# A nanobody against a DNA starvation/stationary phase protection protein

Our target was the DNA starvation/stationary phase protection protein from Mycoplasmatota.

Target sequence: MNQTIEALNRQVADFGVLYVKLHNYHWLVNGPQFYQLHMLFEKLYDETAERLDEIAERILQIGGVPLASLKEFLARTALLEARGNETPIEMINQTIYDFTTVNEGVRASLKTAQAEGDENTVDLLIGISRSLEKHLWMLGALEK

Starting nanobody: EVQLVESGGGLVQAGGSLRLSCVASGITSGELAMAWYRQPPGNERDWVATIIAGIILYADSVKGRFTVSRDNAKNTLYLQMNSLEPEDTATYYCWDIRTDIWGQGTLVTVSS

Folding the sequences together gives this model.
Amino acid sequence: MNQTIEALNRQVADFGVLYVKLHNYHWLVNGPQFYQLHMLFEKLYDETAERLDEIAERILQIGGVPLASLKEFLARTALLEARGNETPIEMINQTIYDFTTVNEGVRASLKTAQAEGDENTVDLLIGISRSLEKHLWMLGALEK
Amino acid sequence: EVQLVESGGGLVQAGGSLRLSCVASGITSGELAMAWYRQPPGNERDWVATIIAGIILYADSVKGRFTVSRDNAKNTLYLQMNSLEPEDTATYYCWDIRTDIWGQGTLVTVSS
């Protein structure tokens, strides 16, 4: 059994749910920071879709089968879905928490891939983690 | 089930200090990811401070006067409020970001 495949599928579920959640925020955000946040959430869900695709295809490349339904995503994700009535600051706080949670999962999967000698998966996950950390830094700066 | 109980509110004169606590009961794993909000009388609820992992954020109106901290072993979030002003008068709520659960609030009244 390839533990790397199981680990990566947890990220598939997280990125799948995050994609929809960031769309909710993109659509519903309002207030004085509307343009900034509207564009930010769009940039983030575009990157989320790209990461989802990269991880799912990596699973296929190493002989696995990616999760590919909303029911499967919801069953495996560590994330809560959007409520639908978050204020802009709540959206930002939830995004910070979600990116932190996803990055913890990515780094755990990185360790699993290292232990199994899968250097190409390690390289992919390092890049994803670096991107999440950059966004966390930018989101934290947004509240200052 | 997760429940949040705020405490430490009360009446204080301007320039004074209070320390609020929020105790999370029930099953919570990992580090606390929580925020303080406040609702002034007759107004909407305002964000005060957030602590998520290694990230600590403050609203502009409280920077330098308020400090958020946590004790993960006790599942407790703290808000140290110094140099209190009458504008700080509000019911203070804690919010557990991980579970999306709110506490019932604790009243802080700052008299001039």

Every structure and binding effect here was predicted by computer, and none was measured at the bench.

## The binder's loops around target Y97 and R83

Trial 1 made two swaps in the starting nanobody, our first parent sequence: I52Y in CDR2 and R98V in CDR3, numbered straight along the chain. I52 had rested against target I96 and Y97, and R98 against that same tyrosine. The pair scored below the parent sequence. The variant could not be placed reliably on the target, so crowding by the new ring was only a guess.

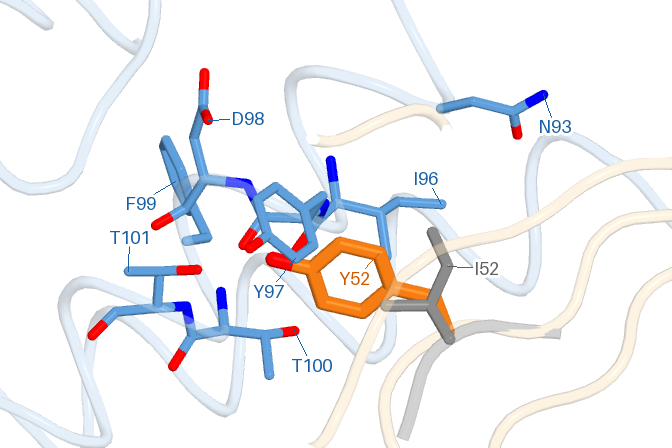
I52Y overlaid on the parent's pose, with the old side chain gray, the new one orange, and target residues including I96 and Y97 blue. Throughout, dashed lines are the polar contacts of just the one model drawn; the discussion ignores those that don't recur across predictions.

Trial 2 combined I55S, W95M, R98T and T99D. W95 had lain against target E90 and Q94, and R98 against Y97, while I55 grazed target I96 and L136, and T99 grazed L80. The calculation disfavored the set and gave no dependable pose. Smaller side chains may have given up useful packing, but no single swap could be blamed.

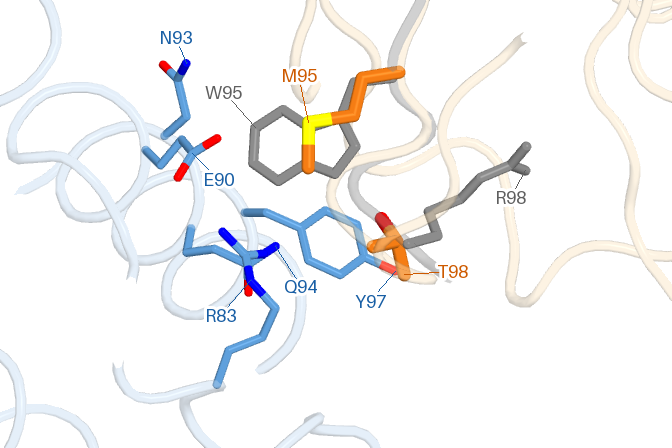
W95M and R98T overlaid on the parent's pose, near target E90, Q94 and Y97.

Trial 3 was a single swap, D100S, at an aspartate that had formed a salt bridge with target R83. It scored below the parent sequence. The binder's placement became uncertain, which suggested that the charge pair helped anchor this version of CDR3.

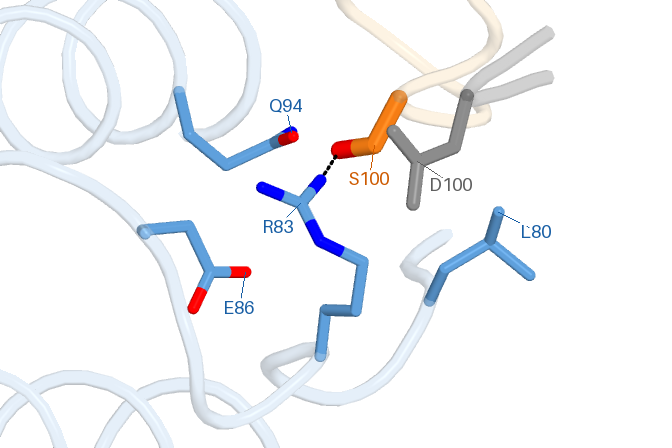
D100S beside target L80, R83 and Q94.

Trial 4 brought A53S, I97D, R98Y and D100M. A53 had brushed target T100, I97 and R98 had both met target Y97, and D100 had paired with R83. The backbone of I97 had also hydrogen-bonded to target Q94. This variant was disfavored. There was no trustworthy structure to inspect, though putting a carboxylate beside an aromatic ring while removing a salt bridge was plausibly costly.

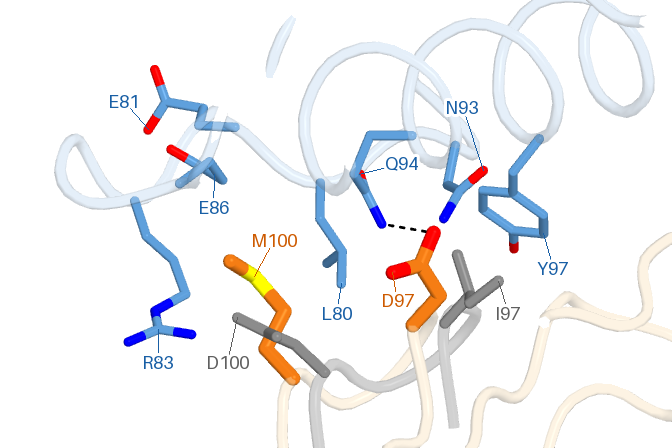
I97D and D100M with target R83, Q94 and Y97.

In trial 5 the swaps were A33S, T50D, A53M and I97R. A33, in CDR1, had touched target Y97, and T50 had hydrogen-bonded to target N93. A53 had sat near target T100, and I97 beside Q94 and Y97. The result fell below the parent sequence, with no settled pose. Added bulk and charge may have been hard to accommodate along the target's helix.

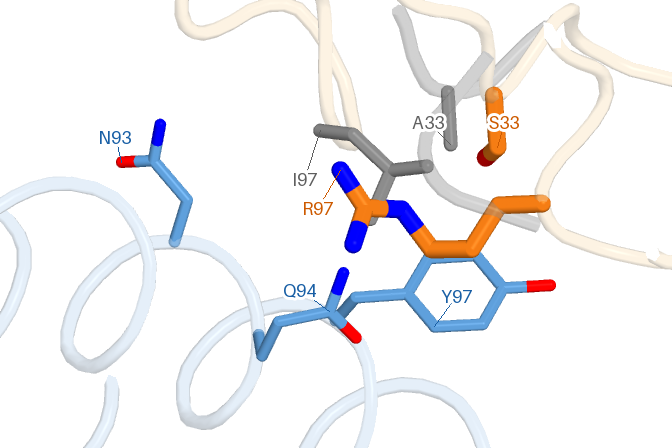
I97R and A33S with target N93, Q94 and Y97.

Trial 6 made A33S, I52V, I97V and D100S. The first three positions had surrounded target Y97, with I52 also reaching I96 and the I97 backbone bonding to Q94, while D100 had held target R83. This design scored far above the parent sequence and took its place.

S33 and V52 kept their predecessors' contacts. V97 kept its own and added packing against target N93 and Q94. S100 gave up the salt bridge but stayed against R83 and hydrogen-bonded to Q94. Elsewhere, binder A53 settled against target T100, and binder R98 and T99 against target L80. Trimming the isoleucines may have let the loops sit closer. Notice that D100S, disfavored alone, was carried forward here: either its effect depended on its neighbors, or the other swaps outweighed it.

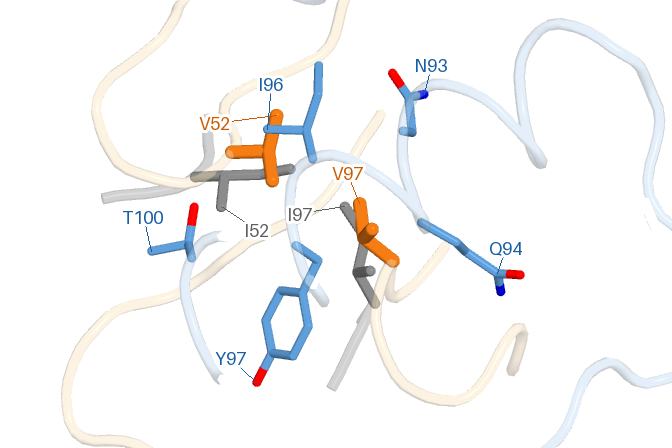
I97V and I52V with target N93, Q94, I96 and Y97.

## The rim near target L136, L80 and T100

Trial 7 tested I55R, where the isoleucine had made only glancing contact with target I96 and L136. The calculation disfavored it. The arginine hydrogen-bonded to the backbone of L136 and lay against G140, but those gains perhaps did not repay the cost of confining a flexible, charged side chain beside a nonpolar patch.

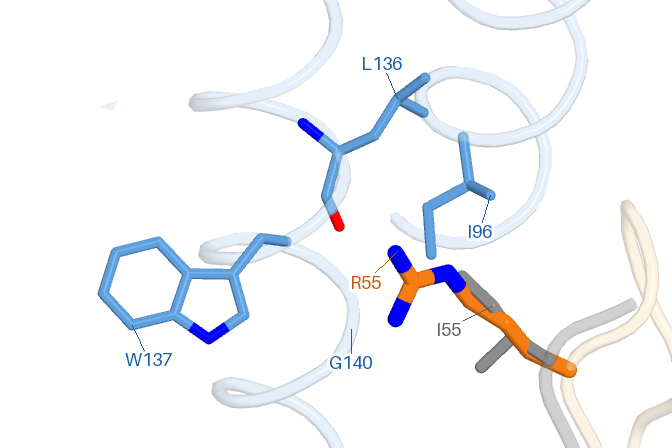
I55R near target I96, L136 and G140.

Trial 8 paired Y58D with T99G. Y58 had skimmed target K144, and T99 had leaned on target L80. The pair scored far below the parent sequence, and no reliable pose emerged. Glycine may have shed the L80 contact and loosened CDR3, although the new aspartate could equally have been responsible.

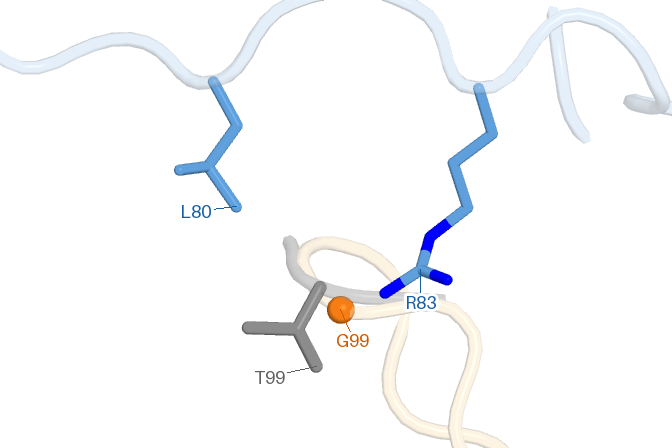
T99G beside target L80 and R83.

Trial 9, A53G, removed the methyl group that had rested on target T100. The calculation favored it, and it became the parent sequence. G53 hardly reached T100, while binder I55 gained packing against target G140. Binder L57 lost its contact with target E143, and T99 its contact with L80. That exchange did not clearly explain the gain, but glycine may have let CDR2 bend into a more comfortable fit.

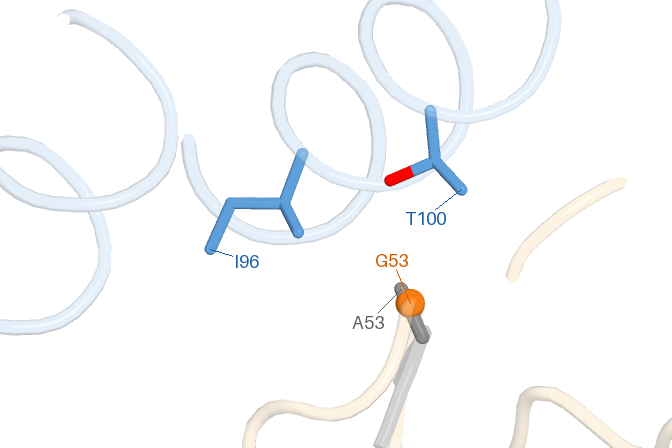
A53G beside target I96 and T100.

## The helix face at target N93 and Y97

Trial 10 introduced S33L, T50S, V52P and G53Q. S33 had touched target Y97, T50 had bonded to N93, V52 had met I96 and Y97, and G53 had lain just at the edge of T100. The combination was strongly disfavored and could not be placed with confidence. Proline might have distorted CDR2, or the larger residues at binder positions 33 and 53 might have crowded the helix.

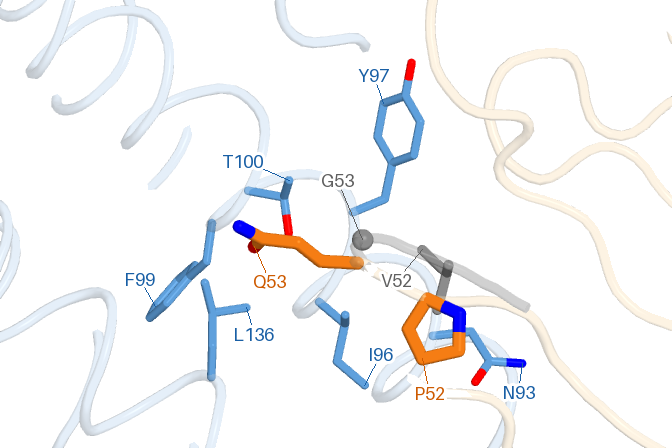
V52P and G53Q overlaid on the parent's pose, near target I96, Y97 and T100.

Trial 11 made Y58W and R98K. Y58 had lightly touched target K144, while R98 had spanned target L80 and Y97. The variant scored about level with the parent sequence, which was kept. W58 found no steady partner, and K98 retained Y97 but not L80. Lysine's long chain apparently could stand in for arginine's against the ring.

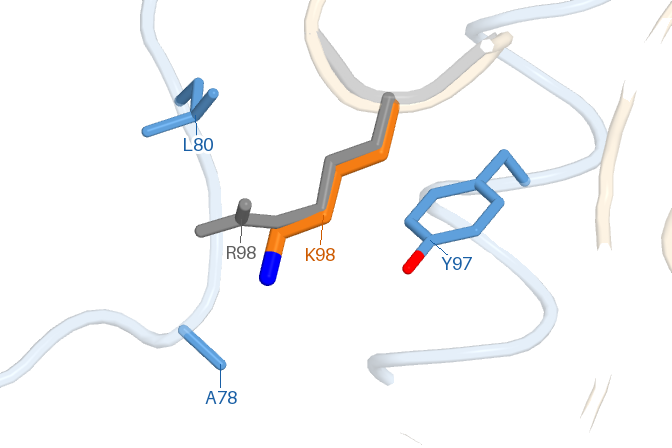
R98K with target A78, L80 and Y97.

Trial 12 combined T50N, V52L, G53D and W95N. T50 had hydrogen-bonded to target N93, V52 had contacted I96 and Y97, G53 had grazed T100, and W95 had covered E90 and Q94. It scored far below the parent sequence, leaving no credible pose. Enlarging three CDR2 residues at once may have pushed the loop off the helix, though the lost tryptophan could also have mattered.

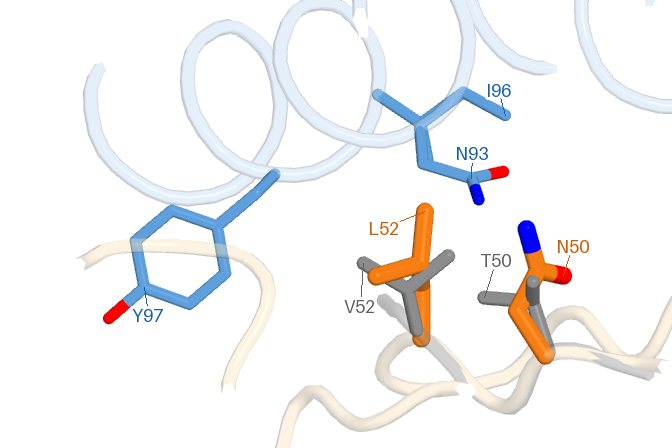
V52L and T50N overlaid on the parent's pose, near target N93, I96 and Y97.

## The flanks at target R83, E90 and T100

Trial 13 made S33P, V52I, G53A and S100R. S33 and V52 had flanked target Y97, G53 had been close to target T100, and S100 had touched R83 while bonding to Q94. The calculation disfavored the set.

P33, I52 and A53 largely preserved the old contacts. R100 kept the Q94 bond, reached target L80 and bonded to the backbone of E81, but it brought positive charge near target K21 and R83. Packing was also lost between binder I55 and target G140, W95 and E90, and R98 and L80. Repulsion was a plausible contributor, as was undoing the glycine swap from trial 9.

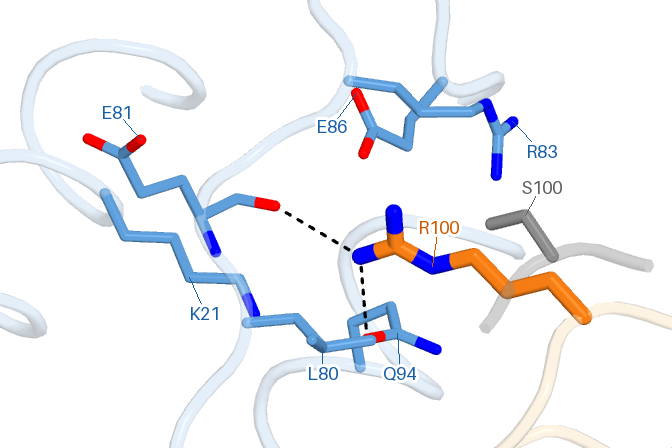
S100R among target K21, L80, E81, R83 and Q94.

Trial 14 paired Y58N with W95K. The tyrosine had only brushed target K144, and the tryptophan had lain across target E90 and Q94. This pair scored above the parent sequence and replaced it.

N58 remained a marginal contact, whereas K95 formed a salt bridge with E90, despite sitting near the like-charged target R83. Target Q94 gained a hydrogen bond with the backbone of binder R98, while losing its bond to S100 and its packing with V97. The salt bridge seemed the likeliest reason for the gain, but neither swap was tested alone.

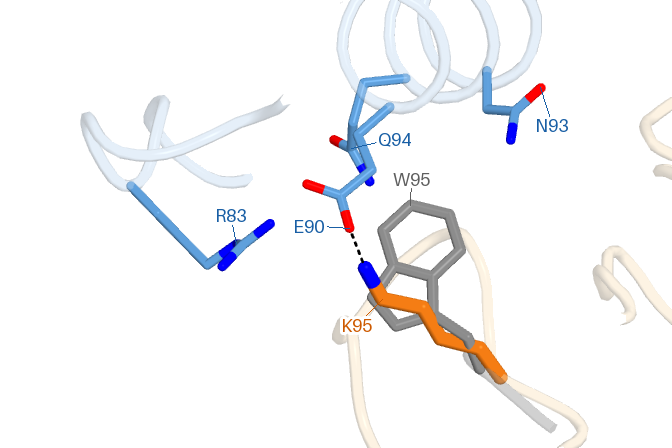
W95K with target R83, E90 and Q94.

Trial 15 tested G53L, at the glycine that had scarcely reached target T100. The calculation strongly disfavored it. Leucine did make contact with T100, but binder W47 and L57 both lost target K144, and the V97 backbone lost its bond to target Q94. The larger side chain probably acted as a wedge, buying a local contact at the expense of distant ones.

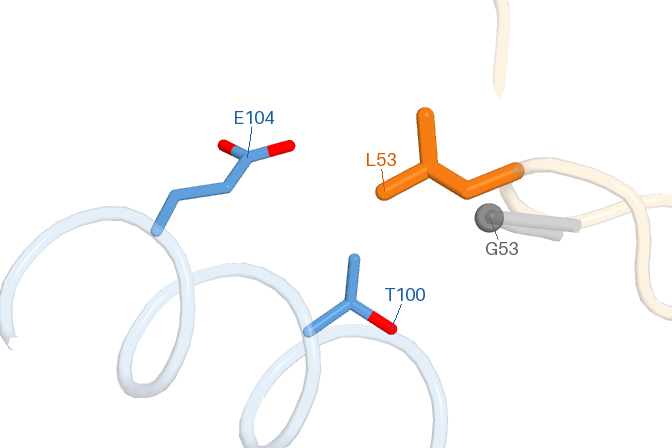
G53L beside target T100 and E104.

## The whole interface

The best design was the one from trial 14, which scored far above the start. It carried A33S, I52V, A53G, Y58N, W95K, I97V and D100S.

Final nanobody: EVQLVESGGGLVQAGGSLRLSCVASGITSGELSMAWYRQPPGNERDWVATIVGGIILNADSVKGRFTVSRDNAKNTLYLQMNSLEPEDTATYYCKDVRTSIWGQGTLVTVSS

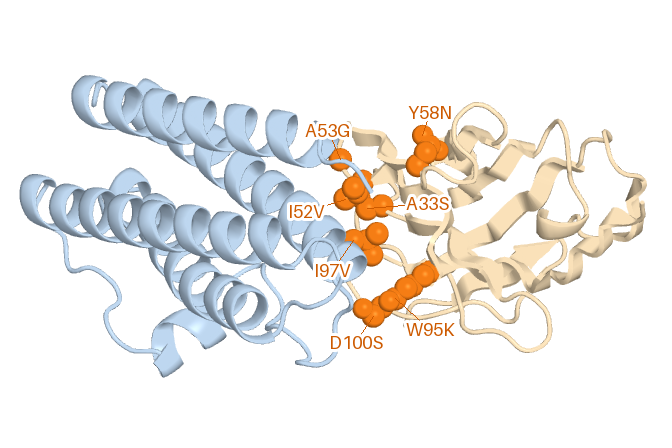
The final complex, with the target pale blue, the binder pale orange, and side chains that differ from the start as orange spheres.

So what did this target want? The predictions favored compact binder side chains against the helix bearing target N93, I96, Y97 and T100: serine at 33, valines at 52 and 97, and glycine at 53, the only one of these supported by single swaps. Binder T50 supplied a hydrogen bond to N93, and the CDR3 backbone held Q94.

Around that center, the favored design had a long side chain at binder position 98 against target Y97, a lysine at 95 facing E90, and a small polar residue at 100 beside R83. Hydrophobic binder residues W47, I55 and L57 covered the patch formed by target I89, L136, G140 and K144.

The predictions disfavored bulk at binder position 53 and arginine at 55. Less certainly, because those swaps came in groups, they disfavored larger residues at 52, replacement of T50, and positive charge at 100. Above all, they seemed to favor a close fit along the whole helix over any single added contact.